User: The target is Sjogrens syndrome scleroderma autoantigen 1 from Ignicoccus.

Target sequence: MVDVVKRAAELLKEGAVMLPETCPLCGSPLYKLKDGRIVCPIHGEIRKITSRREETEIKVDNTLDDLINAILEKVIDFTSKIPKATKLEADELNIWLSNLEKAIEIRRKLSISKNES

Starting nanobody, numbered sequentially: QVQLVESGGGPVEAGGSLRLSCAASGRTSSIYAMAWFRQAPGKEREFLSVLNFAYDSTSIADSVKGRFTMSRDPAKITVYLQMNGLKPEDTAVYYCAAESASYFKYRGIVYIKYDWGQGTQVTVSS

Predicted complex (target, then binder):
Amino acid sequence: MVDVVKRAAELLKEGAVMLPETCPLCGSPLYKLKDGRIVCPIHGEIRKITSRREETEIKVDNTLDDLINAILEKVIDFTSKIPKATKLEADELNIWLSNLEKAIEIRRKLSISKNES
Amino acid sequence: QVQLVESGGGPVEAGGSLRLSCAASGRTSSIYAMAWFRQAPGKEREFLSVLNFAYDSTSIADSVKGRFTMSRDPAKITVYLQMNGLKPEDTAVYYCAAESASYFKYRGIVYIKYDWGQGTQVTVSS
Repeated sequence: MVDVVKRAAELLKEGAVMLPETCPLCGSPLYKLKDGRIVCPIHGEIRKITSRREETEIKVDNTLDDLINAILEKVIDFTSKIPKATKLEADELNIWLSNLEKAIEIRRKLSISKNES
Repeated sequence: QVQLVESGGGPVEAGGSLRLSCAASGRTSSIYAMAWFRQAPGKEREFLSVLNFAYDSTSIADSVKGRFTMSRDPAKITVYLQMNGLKPEDTAVYYCAAESASYFKYRGIVYIKYDWGQGTQVTVSS
């Protein structure tokens, strides 16, 4: 359990300013950092979507997250089969692990691109 | 896309009441709050009230506390603003807003999107 009061105190000691606005997910007061970022003590940075381009990027991120989770569920289903897996089942697992690796790499590339802009 | 449609505005005599409604349609699944604002001619847009759907809680601006009440339709993404004891200084265009959030835990980022309605005119005569 994150201690909101302790985390907020750390932000204030580092020069953050408490704002009247609150986090949409937990209701904690928001803090403006010296570098201009607005953060929730629990959930991290708050960013406003200001363009259709940003909306599209969020859709892509959400879709990749859903895809990765779905692939993980498929891989988890194979875990109970490993002791007695047939060759066909082992080959299918390799395909899903490859799909997982690809999806994670795509997400990594998109994350790096966003951070550099 | 989220589309917001306000209704219920119009002329009213001082001391009267109006009930505004705002219906959200389209991609509404990530809306966590809806709010009412107003803008009188020559003034900045003023916050009036917000309803958080996750906690079913409301907050209302001091300037209208006791006169205005915000509520929602639990079956739809629709909110209401009940305005009682109306005064000429309440004359303004009233706007509905929706706030949507997407949480990216791995990045520690909450993305917020704001959508606005086109507004409905309220005119309070003395």

Expert: All structures and outcomes here are a structural model's predictions, plausible but never measured.

User: What does Ala101Tyr/Ile109Gln/Ile112Trp do in the binder's CDR3?

Expert: The starting design, our baseline, has no reliable placement on the target, so its contacts are unknown. The mutant ranks worse. It cannot be placed either, leaving the cause open.

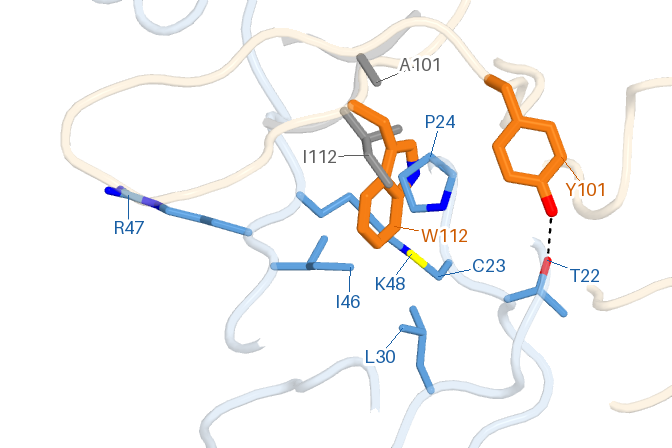
Ile112Trp and Ala101Tyr near target Pro24 and Ile46, with old side chains gray, new ones orange and target residues blue. Only one of the repeated predictions is pictured each time, with dashes for its possible hydrogen bonds; a bond that most other predictions lack is treated as absent in the text.

User: And Phe104Pro/Tyr111Phe/Ile112Lys?

Expert: These CDR3 residues also have no known partners. The mutant underperforms in silico, with no dependable pose to explain why.

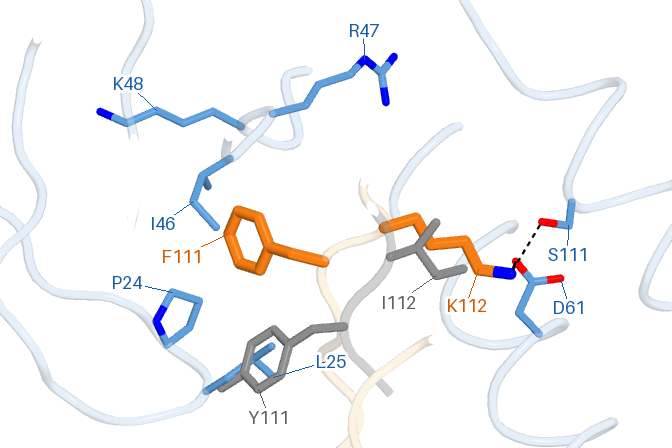
Ile112Lys and Tyr111Phe near target Ile46 and Arg47, with the old binder overlaid on the new pose.

User: What about Tyr106Leu/Ile112Leu?

Expert: Predicted affinity is about unchanged. The pose remains uncertain, and the baseline stays.

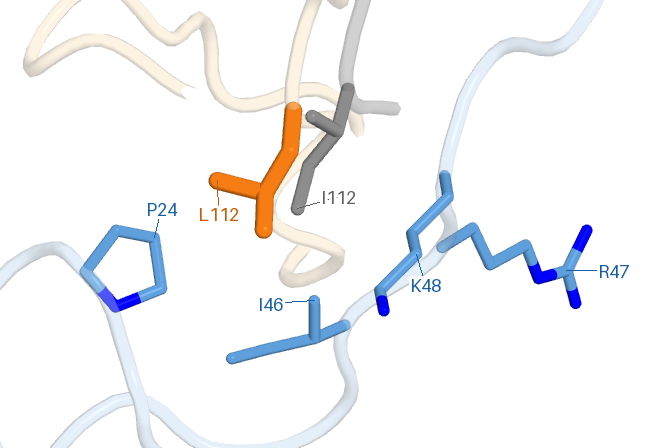
Ile112Leu near target Pro24 and Ile46.

User: How does Ala101Leu/Phe104Thr/Tyr111Gln fare?

Expert: It ranks worse. Two aromatic rings give way to polar groups, but without a trustworthy pose no particular edit can be blamed.

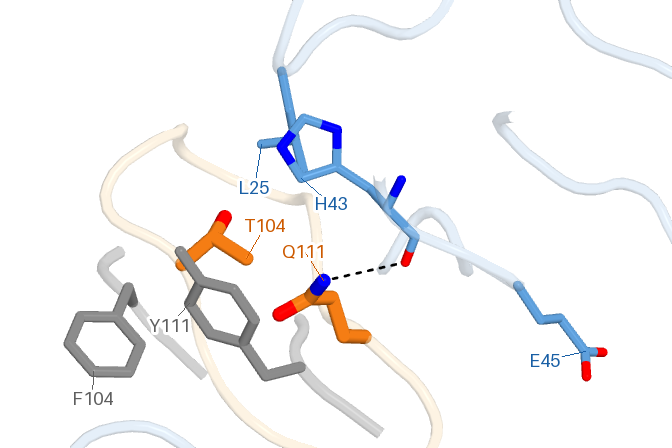
Tyr111Gln and Phe104Thr near target Leu25 and His43, with the old binder overlaid on the new pose.

User: And Ala101Pro/Tyr103Val/Ile112Met?

Expert: Predicted affinity is lower, and the contacts are still unresolved.

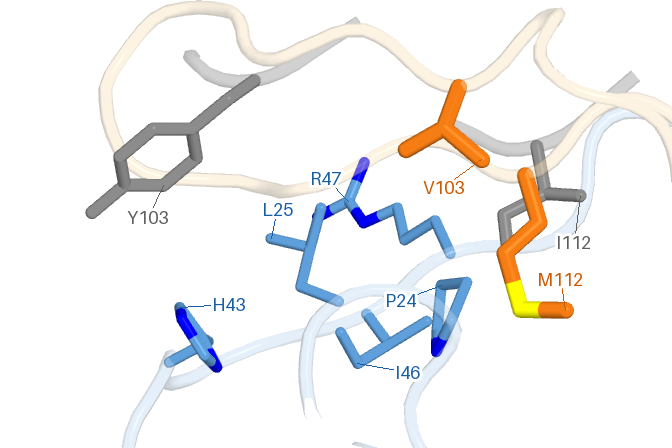
Ile112Met and Tyr103Val near target Leu25, His43 and Ile46.

User: Asn52Tyr/Ile109Tyr puts tyrosines into CDR2 and CDR3. What follows?

Expert: This mutant underperforms in silico, again without a clear placement.

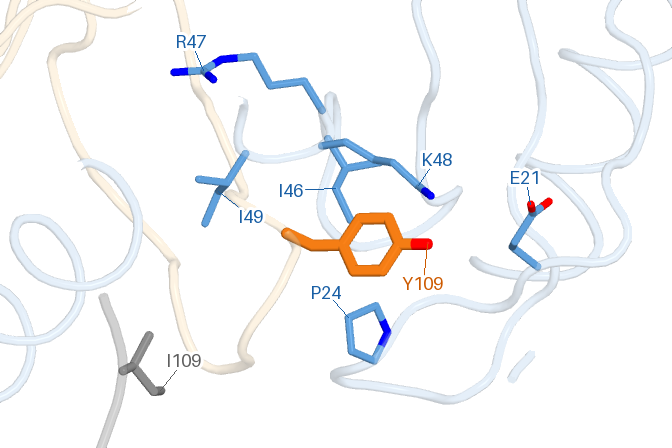
Ile109Tyr near target Ile46 and Arg47, with the old binder overlaid on the new pose.

User: What about Asn52Ser/Phe104Asn?

Expert: Neither old residue has assignable contacts. The mutant ranks far better and becomes the baseline. It now has a credible pose, in which Asn104 rests against target Asn62 and hydrogen-bonds to both it and target Asp65. Ser52 has no consistent partner. A small amide probably suits this polar helix face better than a phenyl ring, although the two edits' effects cannot be separated.

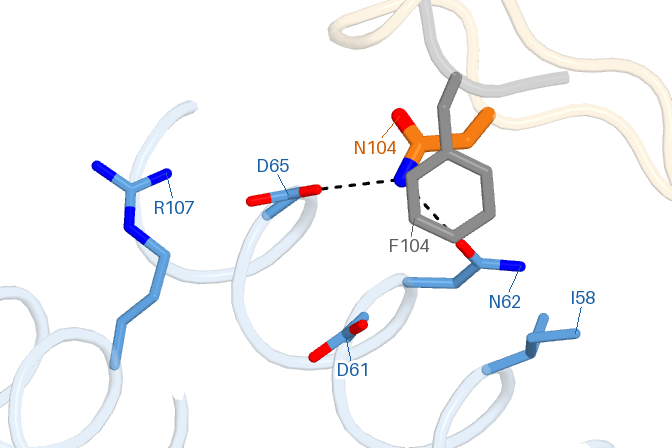
Phe104Asn near target Asn62 and Asp65.

User: What happens with Tyr55Met/Ala101Trp/Tyr106Gln?

Expert: Tyr55 grazes target Cys26 and Gly27, Ala101 sits on target Pro24, and Tyr106 lies across target Asp65, Asp66 and Asn69. Predicted affinity is lower for the mutant. Met55 makes no lasting contact, Trp101 covers target Pro24 and Leu25, and Gln106 hydrogen-bonds to target Arg107. That bond may not make up for the ring's broad contact with the helix.

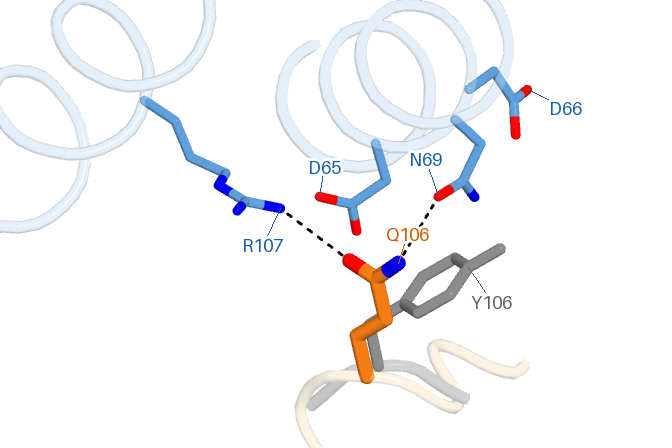
Tyr106Gln near target Asp65, Asn69 and Arg107.

User: And Ser52Asn/Asn104Gly/Gly108Asn?

Expert: Ser52 has no regular partner, Asn104 bonds to the target helix, and Gly108 pairs backbone to backbone with target Glu45. The mutant ranks worse. Asn52 also lacks a partner, Gly104 only brushes target Asn62, and Asn108 skims the target from Ile42 to Glu45. The missing hydrogen bonds are a likely cause, along with a lost salt bridge from binder Arg107 to target Asp65.

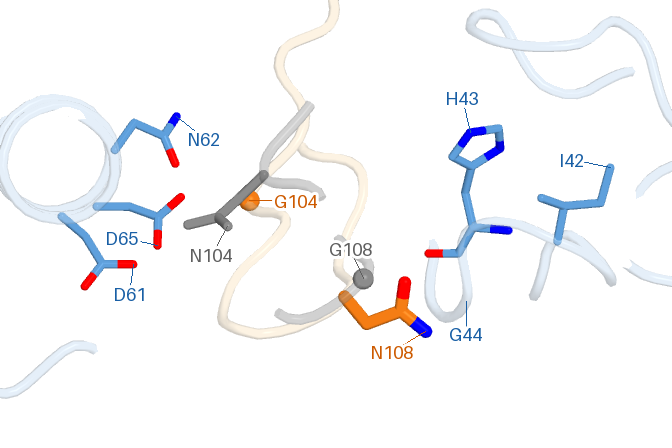
Gly108Asn and Asn104Gly near target His43, Gly44 and Asn62.

User: How about Tyr55Val/Tyr103Trp/Asn104Leu?

Expert: Tyr55 lightly touches the target's Cys26 loop, Tyr103 nestles against target Leu25 and His43, and Asn104 bonds to the helix. Predicted affinity is far lower, and no reliable pose remains. Leucine cannot make the amide's hydrogen bonds and tryptophan may crowd its site, so either could contribute.

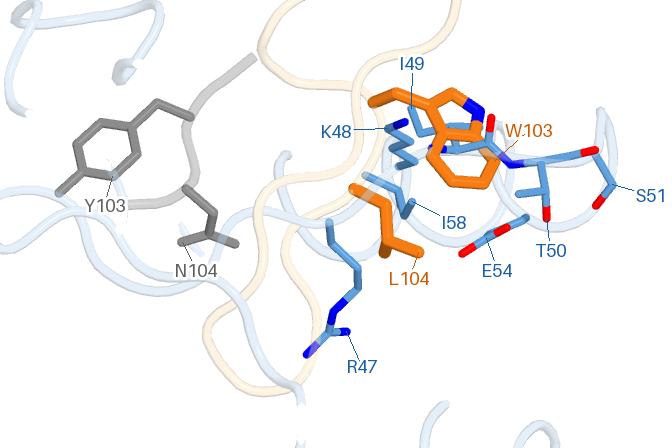
Asn104Leu and Tyr103Trp with target Arg47, Ile49 and Ile58, the mutant overlaid on the earlier pose.

User: What does Tyr55Ser/Tyr103Asn/Tyr106His do?

Expert: These tyrosines meet the target at its Cys26 loop, its Leu25 and His43 patch, and its helix, respectively. The mutant underperforms in silico. Ser55 has no stable contact, and Asn103 keeps target Leu25 but loses His43. His106 touches target Asp65 and hydrogen-bonds to Asn69, but leaves Asp66. The smaller side chains probably cover too little surface.

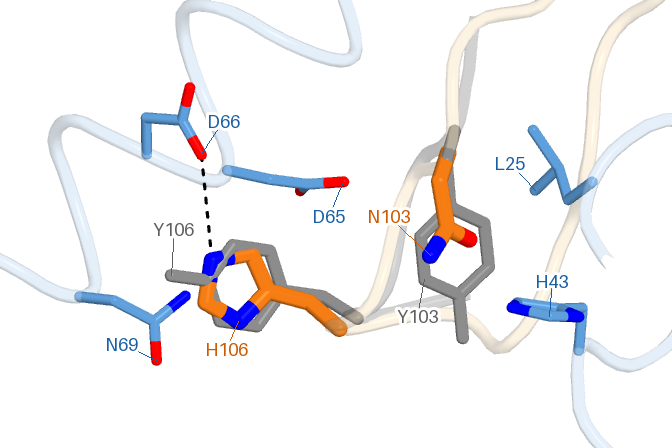
Tyr106His and Tyr103Asn near target Leu25, His43 and Asn69.

User: And Tyr106Ile/Arg107Glu/Lys113Arg?

Expert: Tyr106 lies on the helix, and Lys113 forms a salt bridge with target Glu55. Binder Arg107 bridges to target Asp61 and Asp65, despite the target's own Arg107 nearby. The mutant ranks far worse and can no longer be placed with confidence. Glutamate facing those aspartates is a plausible cause, though the other edits may share the blame.

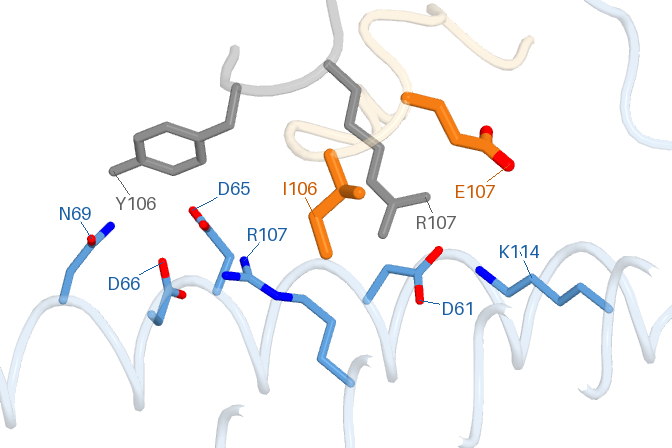
Arg107Glu and Tyr106Ile near target Asp61, Asp65 and Asn69.

User: What comes of Tyr103Thr/Ile109Phe?

Expert: Tyr103 contacts target Leu25 and His43, while Ile109 leans on target Arg47. Predicted affinity is much lower. Phe109 keeps its partner and adds target Glu45, but Thr103 trades the ring's packing for a backbone hydrogen bond with target Asn62. Binder Asn104 loses its bonds to the helix, suggesting that Tyr103 helps position its neighbor.

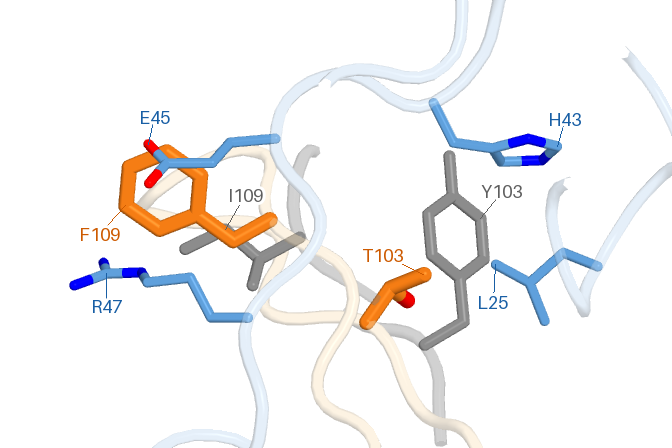
Ile109Phe and Tyr103Thr near target Leu25, His43 and Arg47.

User: How does Tyr32Asp/Gly108Asn/Tyr114Gln fare?

Expert: Tyr32 in CDR1 touches target Pro24, Gly108 pairs with target Glu45, and Tyr114 rests on target Lys48. The mutant outperforms the baseline in silico and replaces it. All three new residues keep those contacts, so the local picture explains little.

Elsewhere, framework Phe47 gains contact with target Pro20 and Glu21, and binder Tyr55 settles onto target Cys26. Binder Arg27 no longer sits near the like charge of target Lys59, while binder Arg107 loses its bridge to target Asp61. A subtle reseating of the binder may account for the gain.

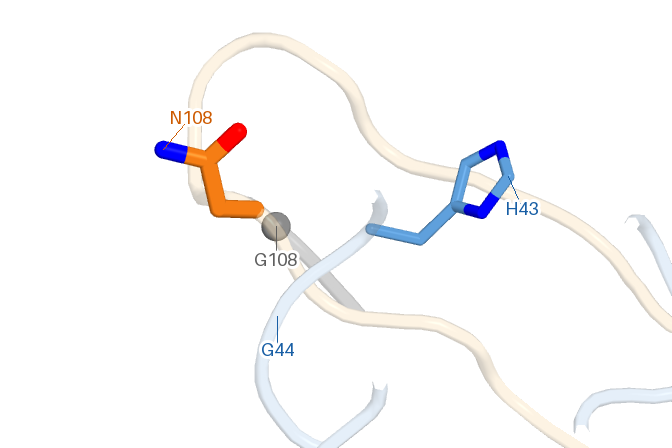
Gly108Asn near target His43 and Gly44.

User: What about Tyr103Val/Arg107Glu/Val110His?

Expert: Tyr103 covers target Leu25 and His43, and binder Arg107 bridges to target Asp65. Val110 touches target Leu25, His43 and Ile46, and its backbone pairs with target Glu45 and Arg47. The mutant ranks far worse. His110 preserves those contacts and adds a bond to the backbone of target His43. However, Val103 has only a backbone bond with target Asn62, Glu107 has no steady partner, and Asn104 loses its bond to target Asn62. Losing the ring and the salt bridge probably outweighs the addition.

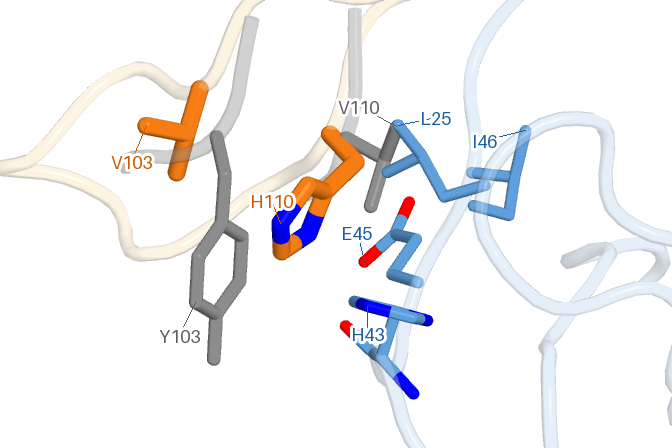
Val110His and Tyr103Val near target Leu25, His43 and Ile46.

User: And Ser57Arg/Ala101His/Ser102Leu?

Expert: Ser57 has no persistent contact, Ala101 meets target Pro24 and Leu25, and Ser102 grazes target Ile58 and Asn62. Predicted affinity is lower. Arg57 finds no partner, His101 keeps alanine's contacts, and Leu102 reaches target Ile58 and Lys59. Binder Phe47 loses its packing, and Tyr55 shifts from target Cys26 to Gly27, so the added bulk may disturb the seating.

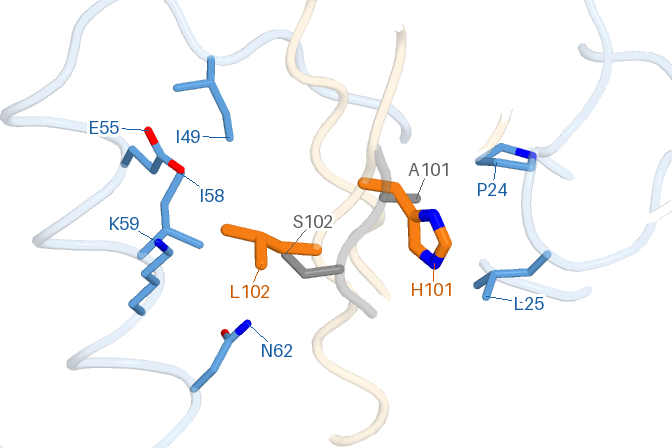
Ser102Leu and Ala101His near target Pro24, Ile58 and Lys59.

User: What does Asp32Trp/Asn104Gly do?

Expert: Asp32 touches target Pro24, and Asn104 bonds to target Asn62 and Asp65. The mutant underperforms by a wide margin in silico. Trp32 stays on the proline, but Gly104 scarcely reaches the helix, and binder Phe47 and Ser59 lose contacts around target Pro20. The missing amide is again a likely factor, though tryptophan may contribute.

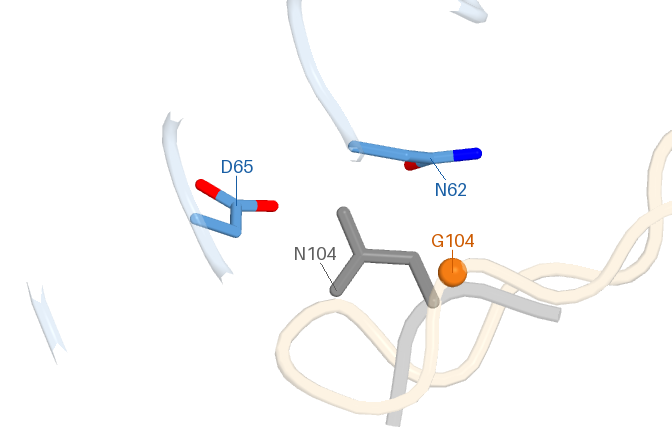
Asn104Gly near target Asn62 and Asp65.

User: How about Ala54Met/Tyr111Trp/Lys113Phe?

Expert: Ala54 has no regular partner, Tyr111 fits against target Arg47, Ile49 and Ile58, and Lys113 pairs with target Glu55. The mutant ranks far worse, and its pose becomes uncertain. Phenylalanine cannot form the salt bridge, and tryptophan may be too large for the tyrosine's site.

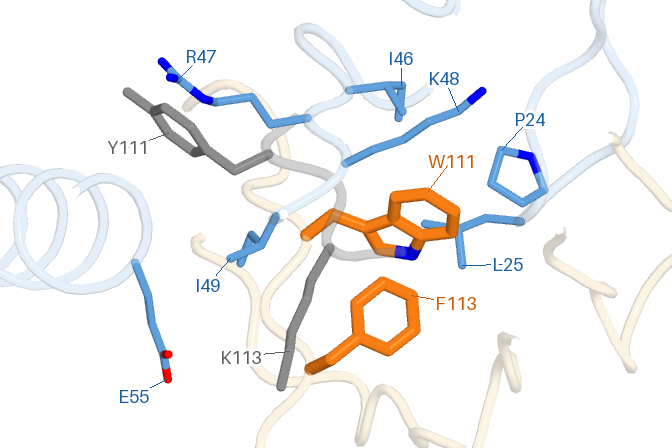
Tyr111Trp and Lys113Phe near target Arg47, Ile49 and Glu55.

User: Which design ranks best overall?

Expert: The one carrying Tyr32Asp/Asn52Ser/Phe104Asn/Gly108Asn/Tyr114Gln. It ranks far better than the start, and its interface is predicted with moderate confidence.

Its sequence: QVQLVESGGGPVEAGGSLRLSCAASGRTSSIDAMAWFRQAPGKEREFLSVLSFAYDSTSIADSVKGRFTMSRDPAKITVYLQMNGLKPEDTAVYYCAAESASYNKYRNIVYIKQDWGQGTQVTVSS

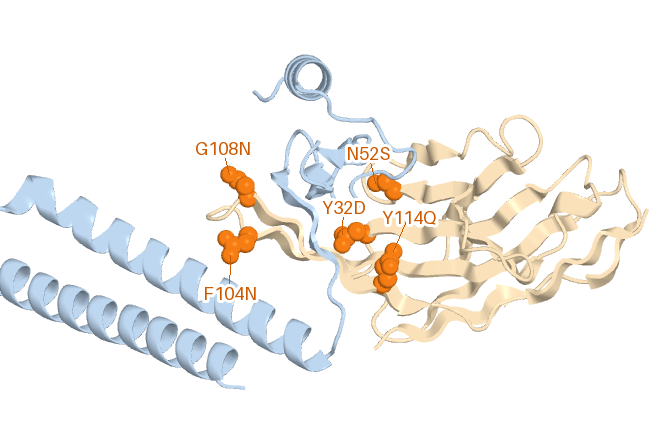
The final complex, with the target pale blue, the binder pale orange and changed side chains as orange spheres.

User: What does this target want from a binder?

Expert: The predictions favor a CDR3 that pairs with the target's strand while gripping its helix. The backbones of binder Asn108, Val110 and Ile112 bond along target Glu45, Arg47 and Ile49. Nonpolar or aromatic side chains at binder 101, 103, 110 and 112 cover target Pro24, Leu25, His43 and Ile46, while binder Tyr111 reaches target Ile58.

On the helix, they favor a small hydrogen-bonding amide at binder 104, tyrosine at 106, and positive charges at 107 and 113 facing target Asp65 and Glu55. Binder Asp32, Phe47, Tyr55 and Ser59 add support along the target loop from Pro20 to Cys26.

They disfavor replacing binder Tyr103, removing the amide at 104, making 107 acidic, and adding bulk at 101 or 111, even where new contacts appear. Every mutant combines edits, so each of these preferences remains an inference.